# Residue replacements in a nanobody directed at a CdiI immunity protein

The target was a CdiI immunity protein domain-containing protein from Comamonadaceae.

Target sequence: MRFELIDHLTKVYFGQDADILFGETGAEIMASYRESSTPAELAALRAEIADYLGSHDDVEAAFARDFPRDYIPEDFGTSAKQFLDSVLAAVQ

Starting nanobody, numbered sequentially along the chain: EVQLVESGGGLVQAGGSLRLSCVASGITISGYRMAWYRQPPGNERDWVATIGTLNTRYADSVKGRFTVSRDNAKNTLYLQMNSLEPEDTATYYCWDPSRQIWGQGTLVTVSS

All structures and outcomes were computed predictions, and none was confirmed by experiment.

## 1. S98D

The CDR3 replacement S98D was predicted to weaken affinity greatly relative to the starting design, the first template. Binder S98 had rested against target Y13 and F22, with its backbone hydrogen-bonded to target H8. The aspartate variant could not be placed reliably on the target, possibly because a carboxylate is costly to strip of water beside aromatic rings. Serine was retained.

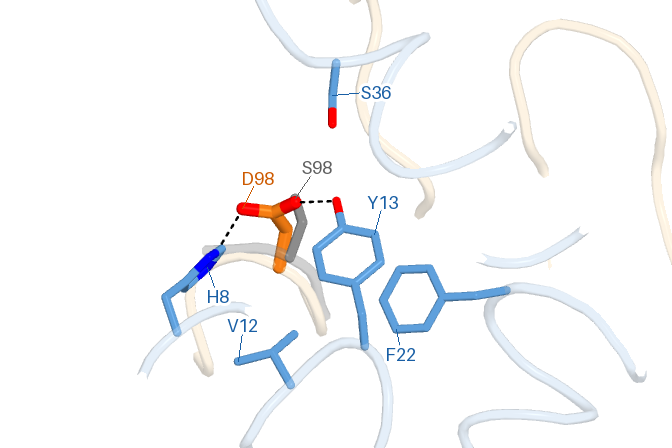
S98D near target H8, V12, Y13, F22 and S36, with the old side chain in gray, the new one in orange and target residues in blue. Here and below, any dashes link polar atoms that lie close in one sampled model; only those that persist from model to model count as bonds in the text.

## 2. G31N

The modelled effect of G31N was improved target engagement, and this variant became the template. In CDR1, both glycine and asparagine only grazed target E35 and S36, so the contacts did not explain the gain. A compact amide may have suited these polar neighbours, or restrained a loop that glycine left flexible.

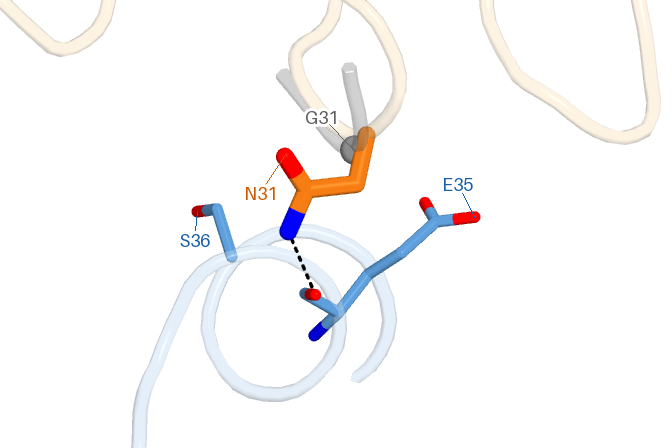
G31N beside target E35 and S36.

## 3. Q100M

If tested, Q100M was expected to come out behind the template, and it was not kept. Glutamine and methionine at this CDR3 position both lay against target V12. A more hydrophobic partner for valine thus brought no predicted benefit, and the unchanged contact offered no reason for the decline.

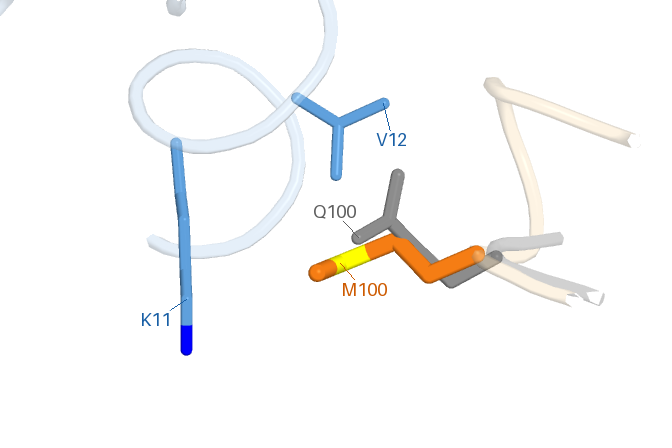
Q100M beside target K11 and V12.

## 4. R33M+P97G

R33M+P97G was a large predicted loss for binding and was discarded. Binder R33 in CDR1 and P97 in CDR3 had both pressed against target L21 and F22, and the arginine had also hydrogen-bonded to the L21 backbone. No dependable complex emerged for the variant. Methionine lacked a side-chain donor for that bond, while glycine removed the surface and rigidity of the proline ring; either could have been responsible.

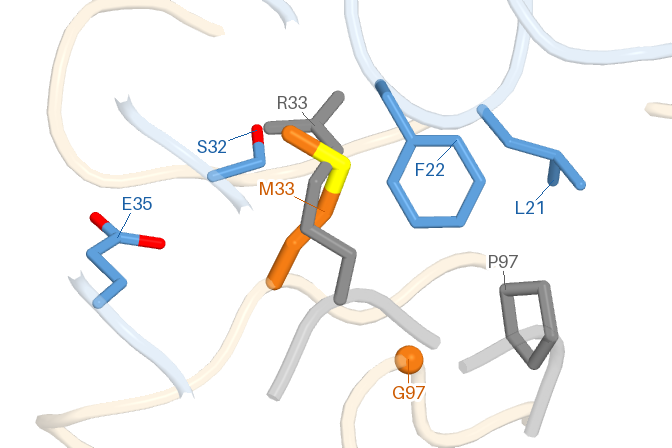
R33M+P97G with target L21, F22, S32 and E35.

## 5. S98V

With S98V, the binder was expected to bind less tightly, so the template stood. Valine preserved the backbone hydrogen bond to target H8 and the contacts with target Y13 and F22. Binder R33 even gained a hydrogen bond to target S32 and a salt bridge to target E35. The contacts therefore did not account for the loss, although a branched side chain may have been too bulky beside the aromatic pair.

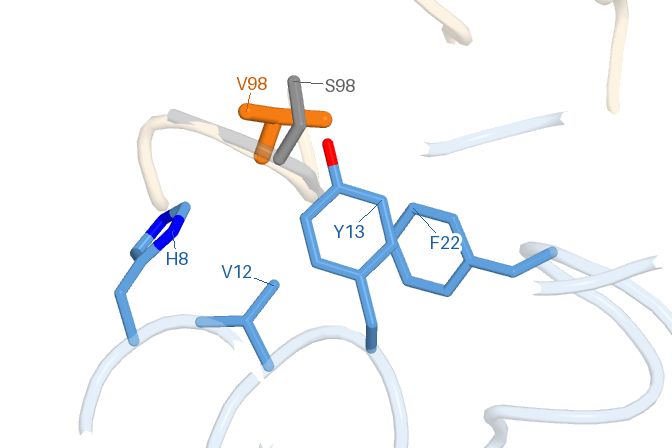
S98V among target H8, V12, Y13 and F22.

## 6. N31R

N31R sharply weakened predicted affinity and was not adopted. Arginine, like asparagine, only brushed target E35 and S36, and it formed no salt bridge with the glutamate. Elsewhere, binder R57 lost its packing against target I20, as did binder S98 against target F22. The long side chain may have shifted how the nanobody sat without adding an interaction of its own.

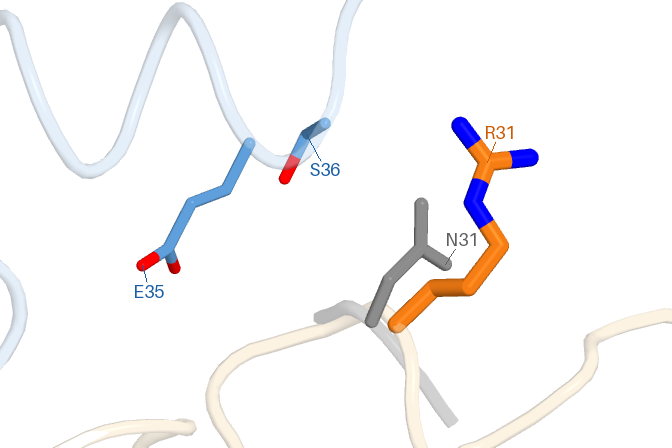
N31R near target E35 and S36.

## 7. N31L

The computed effect of N31L was greatly reduced engagement, and asparagine stayed in the template. Although binder N31 had made only marginal contact with target E35 and S36, the leucine variant had no well-defined binding position. One possible reason was that a nonpolar side chain matched this polar stretch of target helix poorly.

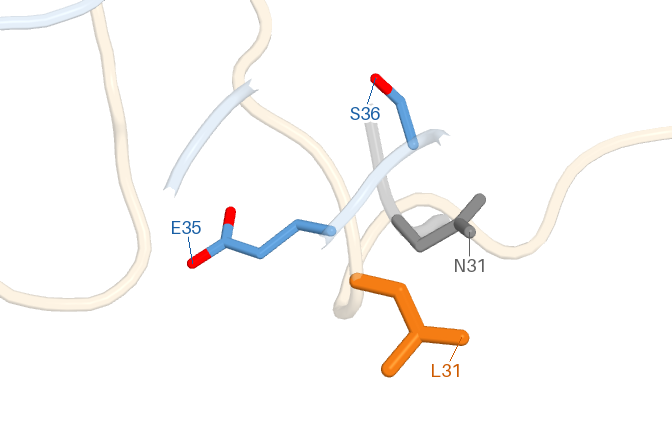
N31L alongside target E35 and S36.

## 8. S98A

In a test, S98A was expected to finish ahead of the template, and it was carried forward with G31N. Alanine maintained the backbone hydrogen bond to target H8 and still lay against target Y13 and F22. Because that bond used the binder's main chain, it did not need the serine hydroxyl. A methyl group plausibly suited the aromatic surface while avoiding the charge of aspartate and the bulk of valine.

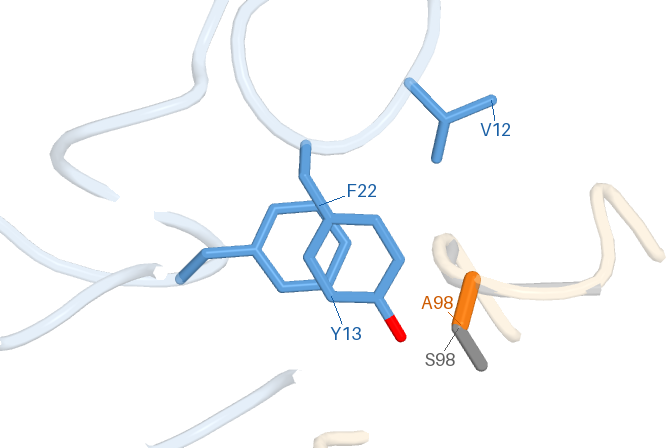
S98A with target V12, Y13 and F22.

## 9. R33K+T50Y

R33K+T50Y was modelled as a severe loss for binding and was dropped. Binder R33 and the CDR2 residue T50 had hydrogen-bonded to the backbones of target L21 and I20, respectively, and both had leaned on L21. The variant's placement was uncertain. Lysine kept the charge but changed the donor geometry, and tyrosine may have crowded a site fitted to threonine. Their contributions could not be separated.

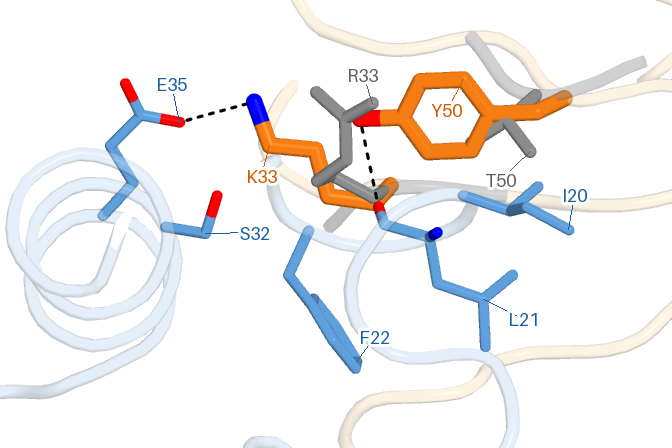
R33K+T50Y with target I20, L21, F22, S32 and E35.

## 10. N31Q+R57L

With N31Q+R57L, the binder was expected to bind much less tightly, and neither replacement was kept. Binder Q31 remained at the fringe of target E35 and S36. In CDR2, leucine preserved the contact of R57 with target I20 but gave up its salt bridge to target E24 and its hydrogen bond to the backbone of target D19. These polar losses were a plausible cause, but the longer amide at position 31 could also have contributed.

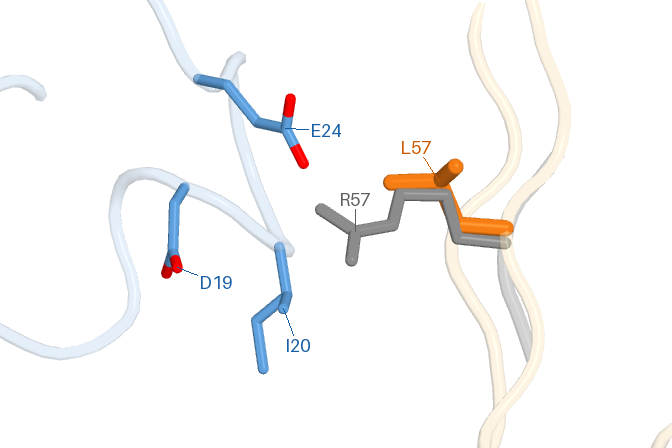
R57L near target D19, I20 and E24.

## 11. Y32W+P97S

Y32W+P97S was predicted to weaken affinity substantially, leaving the template unchanged. Binder Y32 in CDR1 had rested on target S36, and binder P97 on target L21 and F22. The new complex was too uncertain for its contacts to be interpreted. The larger indole may have fitted poorly, or serine may have been an inadequate substitute for proline against two hydrophobic side chains.

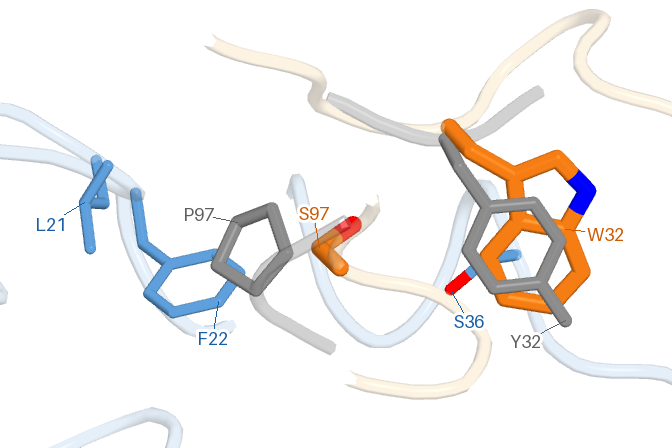
Y32W+P97S laid onto the earlier design's pose, with target L21, F22 and S36.

## 12. Y32L+A98Q

Under Y32L+A98Q, modelled engagement fell far below that of the template, and the pair was set aside. No reliable arrangement was found to compare with the earlier one, in which binder Y32 met target S36 and binder A98 met target H8, Y13 and F22. The result agreed with a preference for a small residue at position 98, but the simultaneous removal of the tyrosine ring prevented attribution.

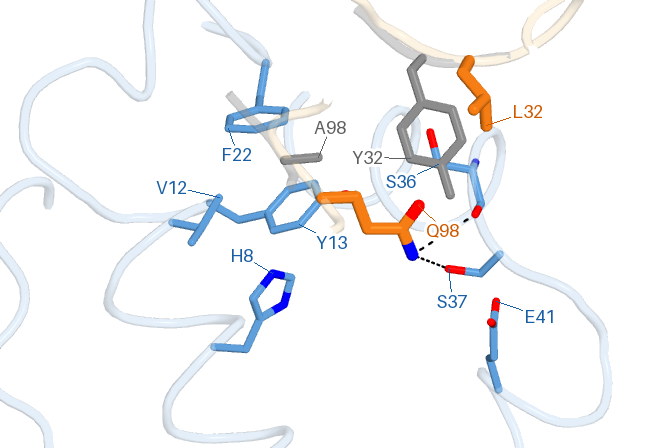
Y32L+A98Q with target H8, Y13, F22, S36 and nearby residues.

## 13. T53G

If tested, T53G was expected to come out about level with the template, which was retained. Binder T53 in CDR2 had both touched and hydrogen-bonded to target E35, whereas glycine scarcely reached it. The bond apparently contributed little overall, perhaps because water could satisfy the glutamate equally well.

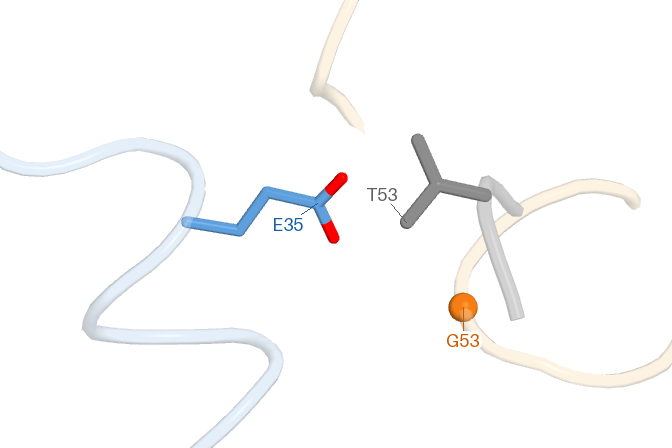
T53G beside target E35.

## 14. N31L

N31L, now made in the template containing A98, was again a large predicted loss for binding and was rejected. Leucine kept only a glancing contact with target E35 and no longer reached target S36, while binder A98 lost its packing against target F22. The same outcome in two backgrounds strengthened the inference that leucine was ill suited to this polar margin.

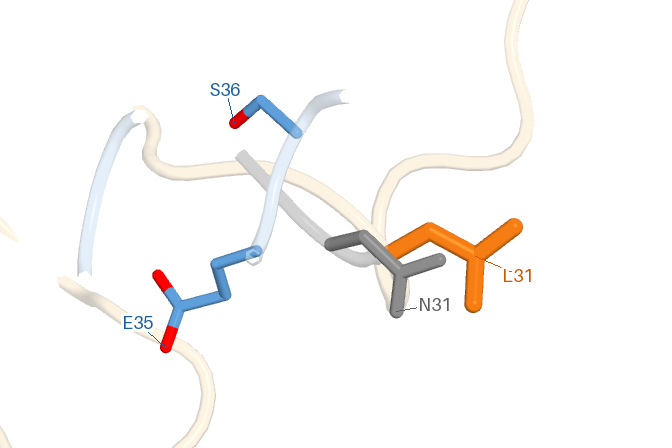
N31L near target E35 and S36.

## 15. Y32R

With Y32R, the binder was expected to bind far less tightly, so tyrosine was kept. The ring of binder Y32 had lain against target S36, which arginine only skimmed. This variant isolated position 32 and suggested that a flexible, charged chain could not supply the packing of a flat aromatic ring.

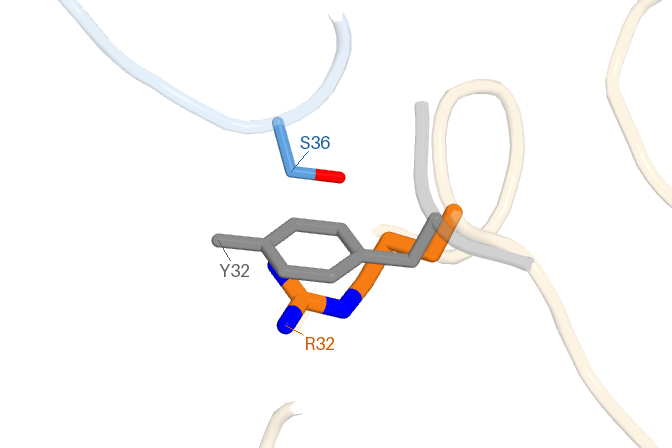
Y32R beside target S36.

## 16. R33S+T53G

R33S+T53G improved predicted affinity, and both replacements entered the template. Binder S33 kept the hydrogen bond to the backbone of target L21 and the contact with target F22, though it no longer packed against L21. Binder G53 hardly met target E35, and binder A98 lost its packing against F22, so that contact was evidently dispensable here.

Since T53G alone had been about neutral in the same template, the gain pointed to R33S, alone or in cooperation with the glycine. Serine may have made the backbone bond without the cost of confining a long, charged side chain.

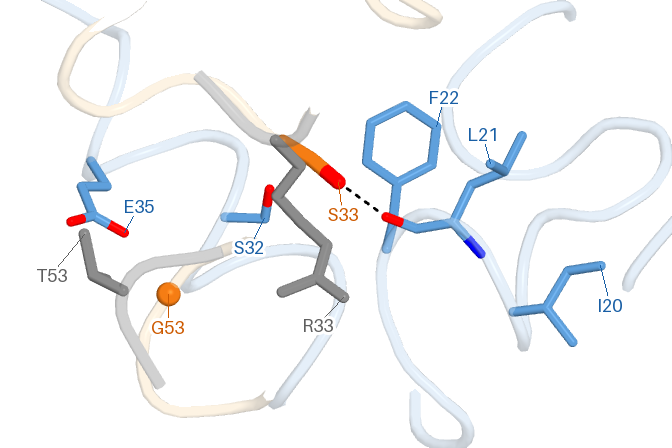
R33S+T53G with target I20, L21, F22, S32 and E35.

## 17. T50M+Q100W

The computed effect of T50M+Q100W was a steep reduction in engagement, and the variant was not pursued. It lacked a trustworthy bound orientation. Binder T50 had touched target L21 and hydrogen-bonded to the backbone of target I20, a bond that a methionine side chain was unlikely to reproduce. Tryptophan may also have been too large where binder Q100 had met target V12, so neither replacement could be singled out.

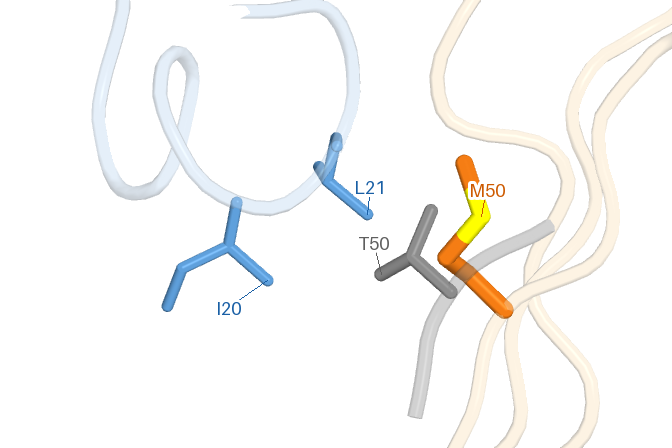
T50M near target I20 and L21.

## 18. N31F+S33D

In a test, N31F+S33D was expected to fall far behind the template, which remained in place. Binder N31 had by now settled against target E35, while binder S33 engaged target F22 and the backbone of target L21. The variant could not be positioned with confidence. Phenylalanine brought nonpolar bulk to a polar margin, and aspartate brought a charge, without a side-chain donor, to a hydrophobic patch. Either could have explained the result.

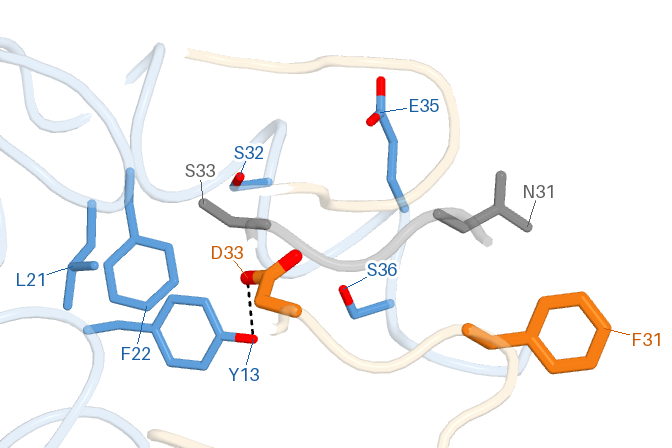
N31F+S33D with target Y13, L21, F22, S32, E35 and S36.

## The final design and the target's preferences

The best design was variant 16, which carried G31N+R33S+T53G+S98A. It was predicted to bind far better than the starting nanobody, and its interface was modelled with confidence.

Final sequence: EVQLVESGGGLVQAGGSLRLSCVASGITISNYSMAWYRQPPGNERDWVATIGGLNTRYADSVKGRFTVSRDNAKNTLYLQMNSLEPEDTATYYCWDPARQIWGQGTLVTVSS

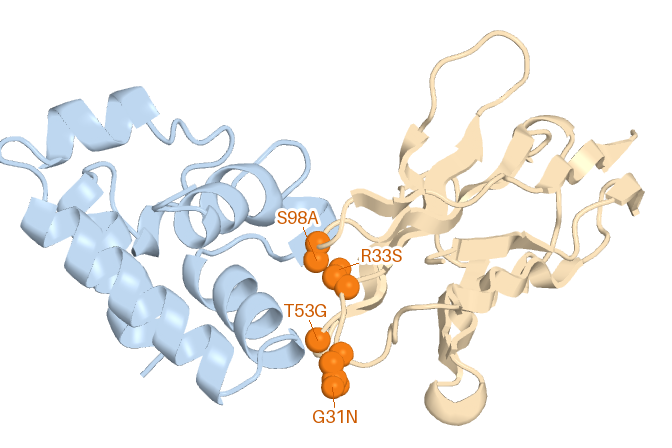
The whole final complex, with the target in pale blue, the binder in pale orange and side chains differing from the start as orange spheres.

The predictions favored a binder that covered target I20, L21 and F22 while hydrogen-bonding to the backbone of that segment. Small hydroxyl residues, binder S33 and T50, supplied the bonds, and binder P97 added nonpolar packing. Binder R57 lay against target I20 and formed a salt bridge with target E24. These positions were changed only in pairs, so their individual requirements remained inferences. In the binder framework, W47 met target I20 and Y37 hydrogen-bonded to target D17, but neither was varied.

Around this centre, the predictions favored alanine at binder position 98 against target Y13, with its backbone bonded to target H8. They also favored glutamine at 100 against target V12, tyrosine at 32 touching target S36 and bonding to its backbone, and a compact asparagine at 31 beside target E35. Binder position 53 tolerated glycine.

The predictions weighed against aspartate or valine at binder position 98, arginine or leucine at 31, arginine at 32 and methionine at 100. Paired replacements that enlarged binder T50 or removed binder P97 or R57 also fared poorly. Overall, they favored compact side chains facing the target's hydrophobic patch, with the hydrogen bonds to its backbone preserved.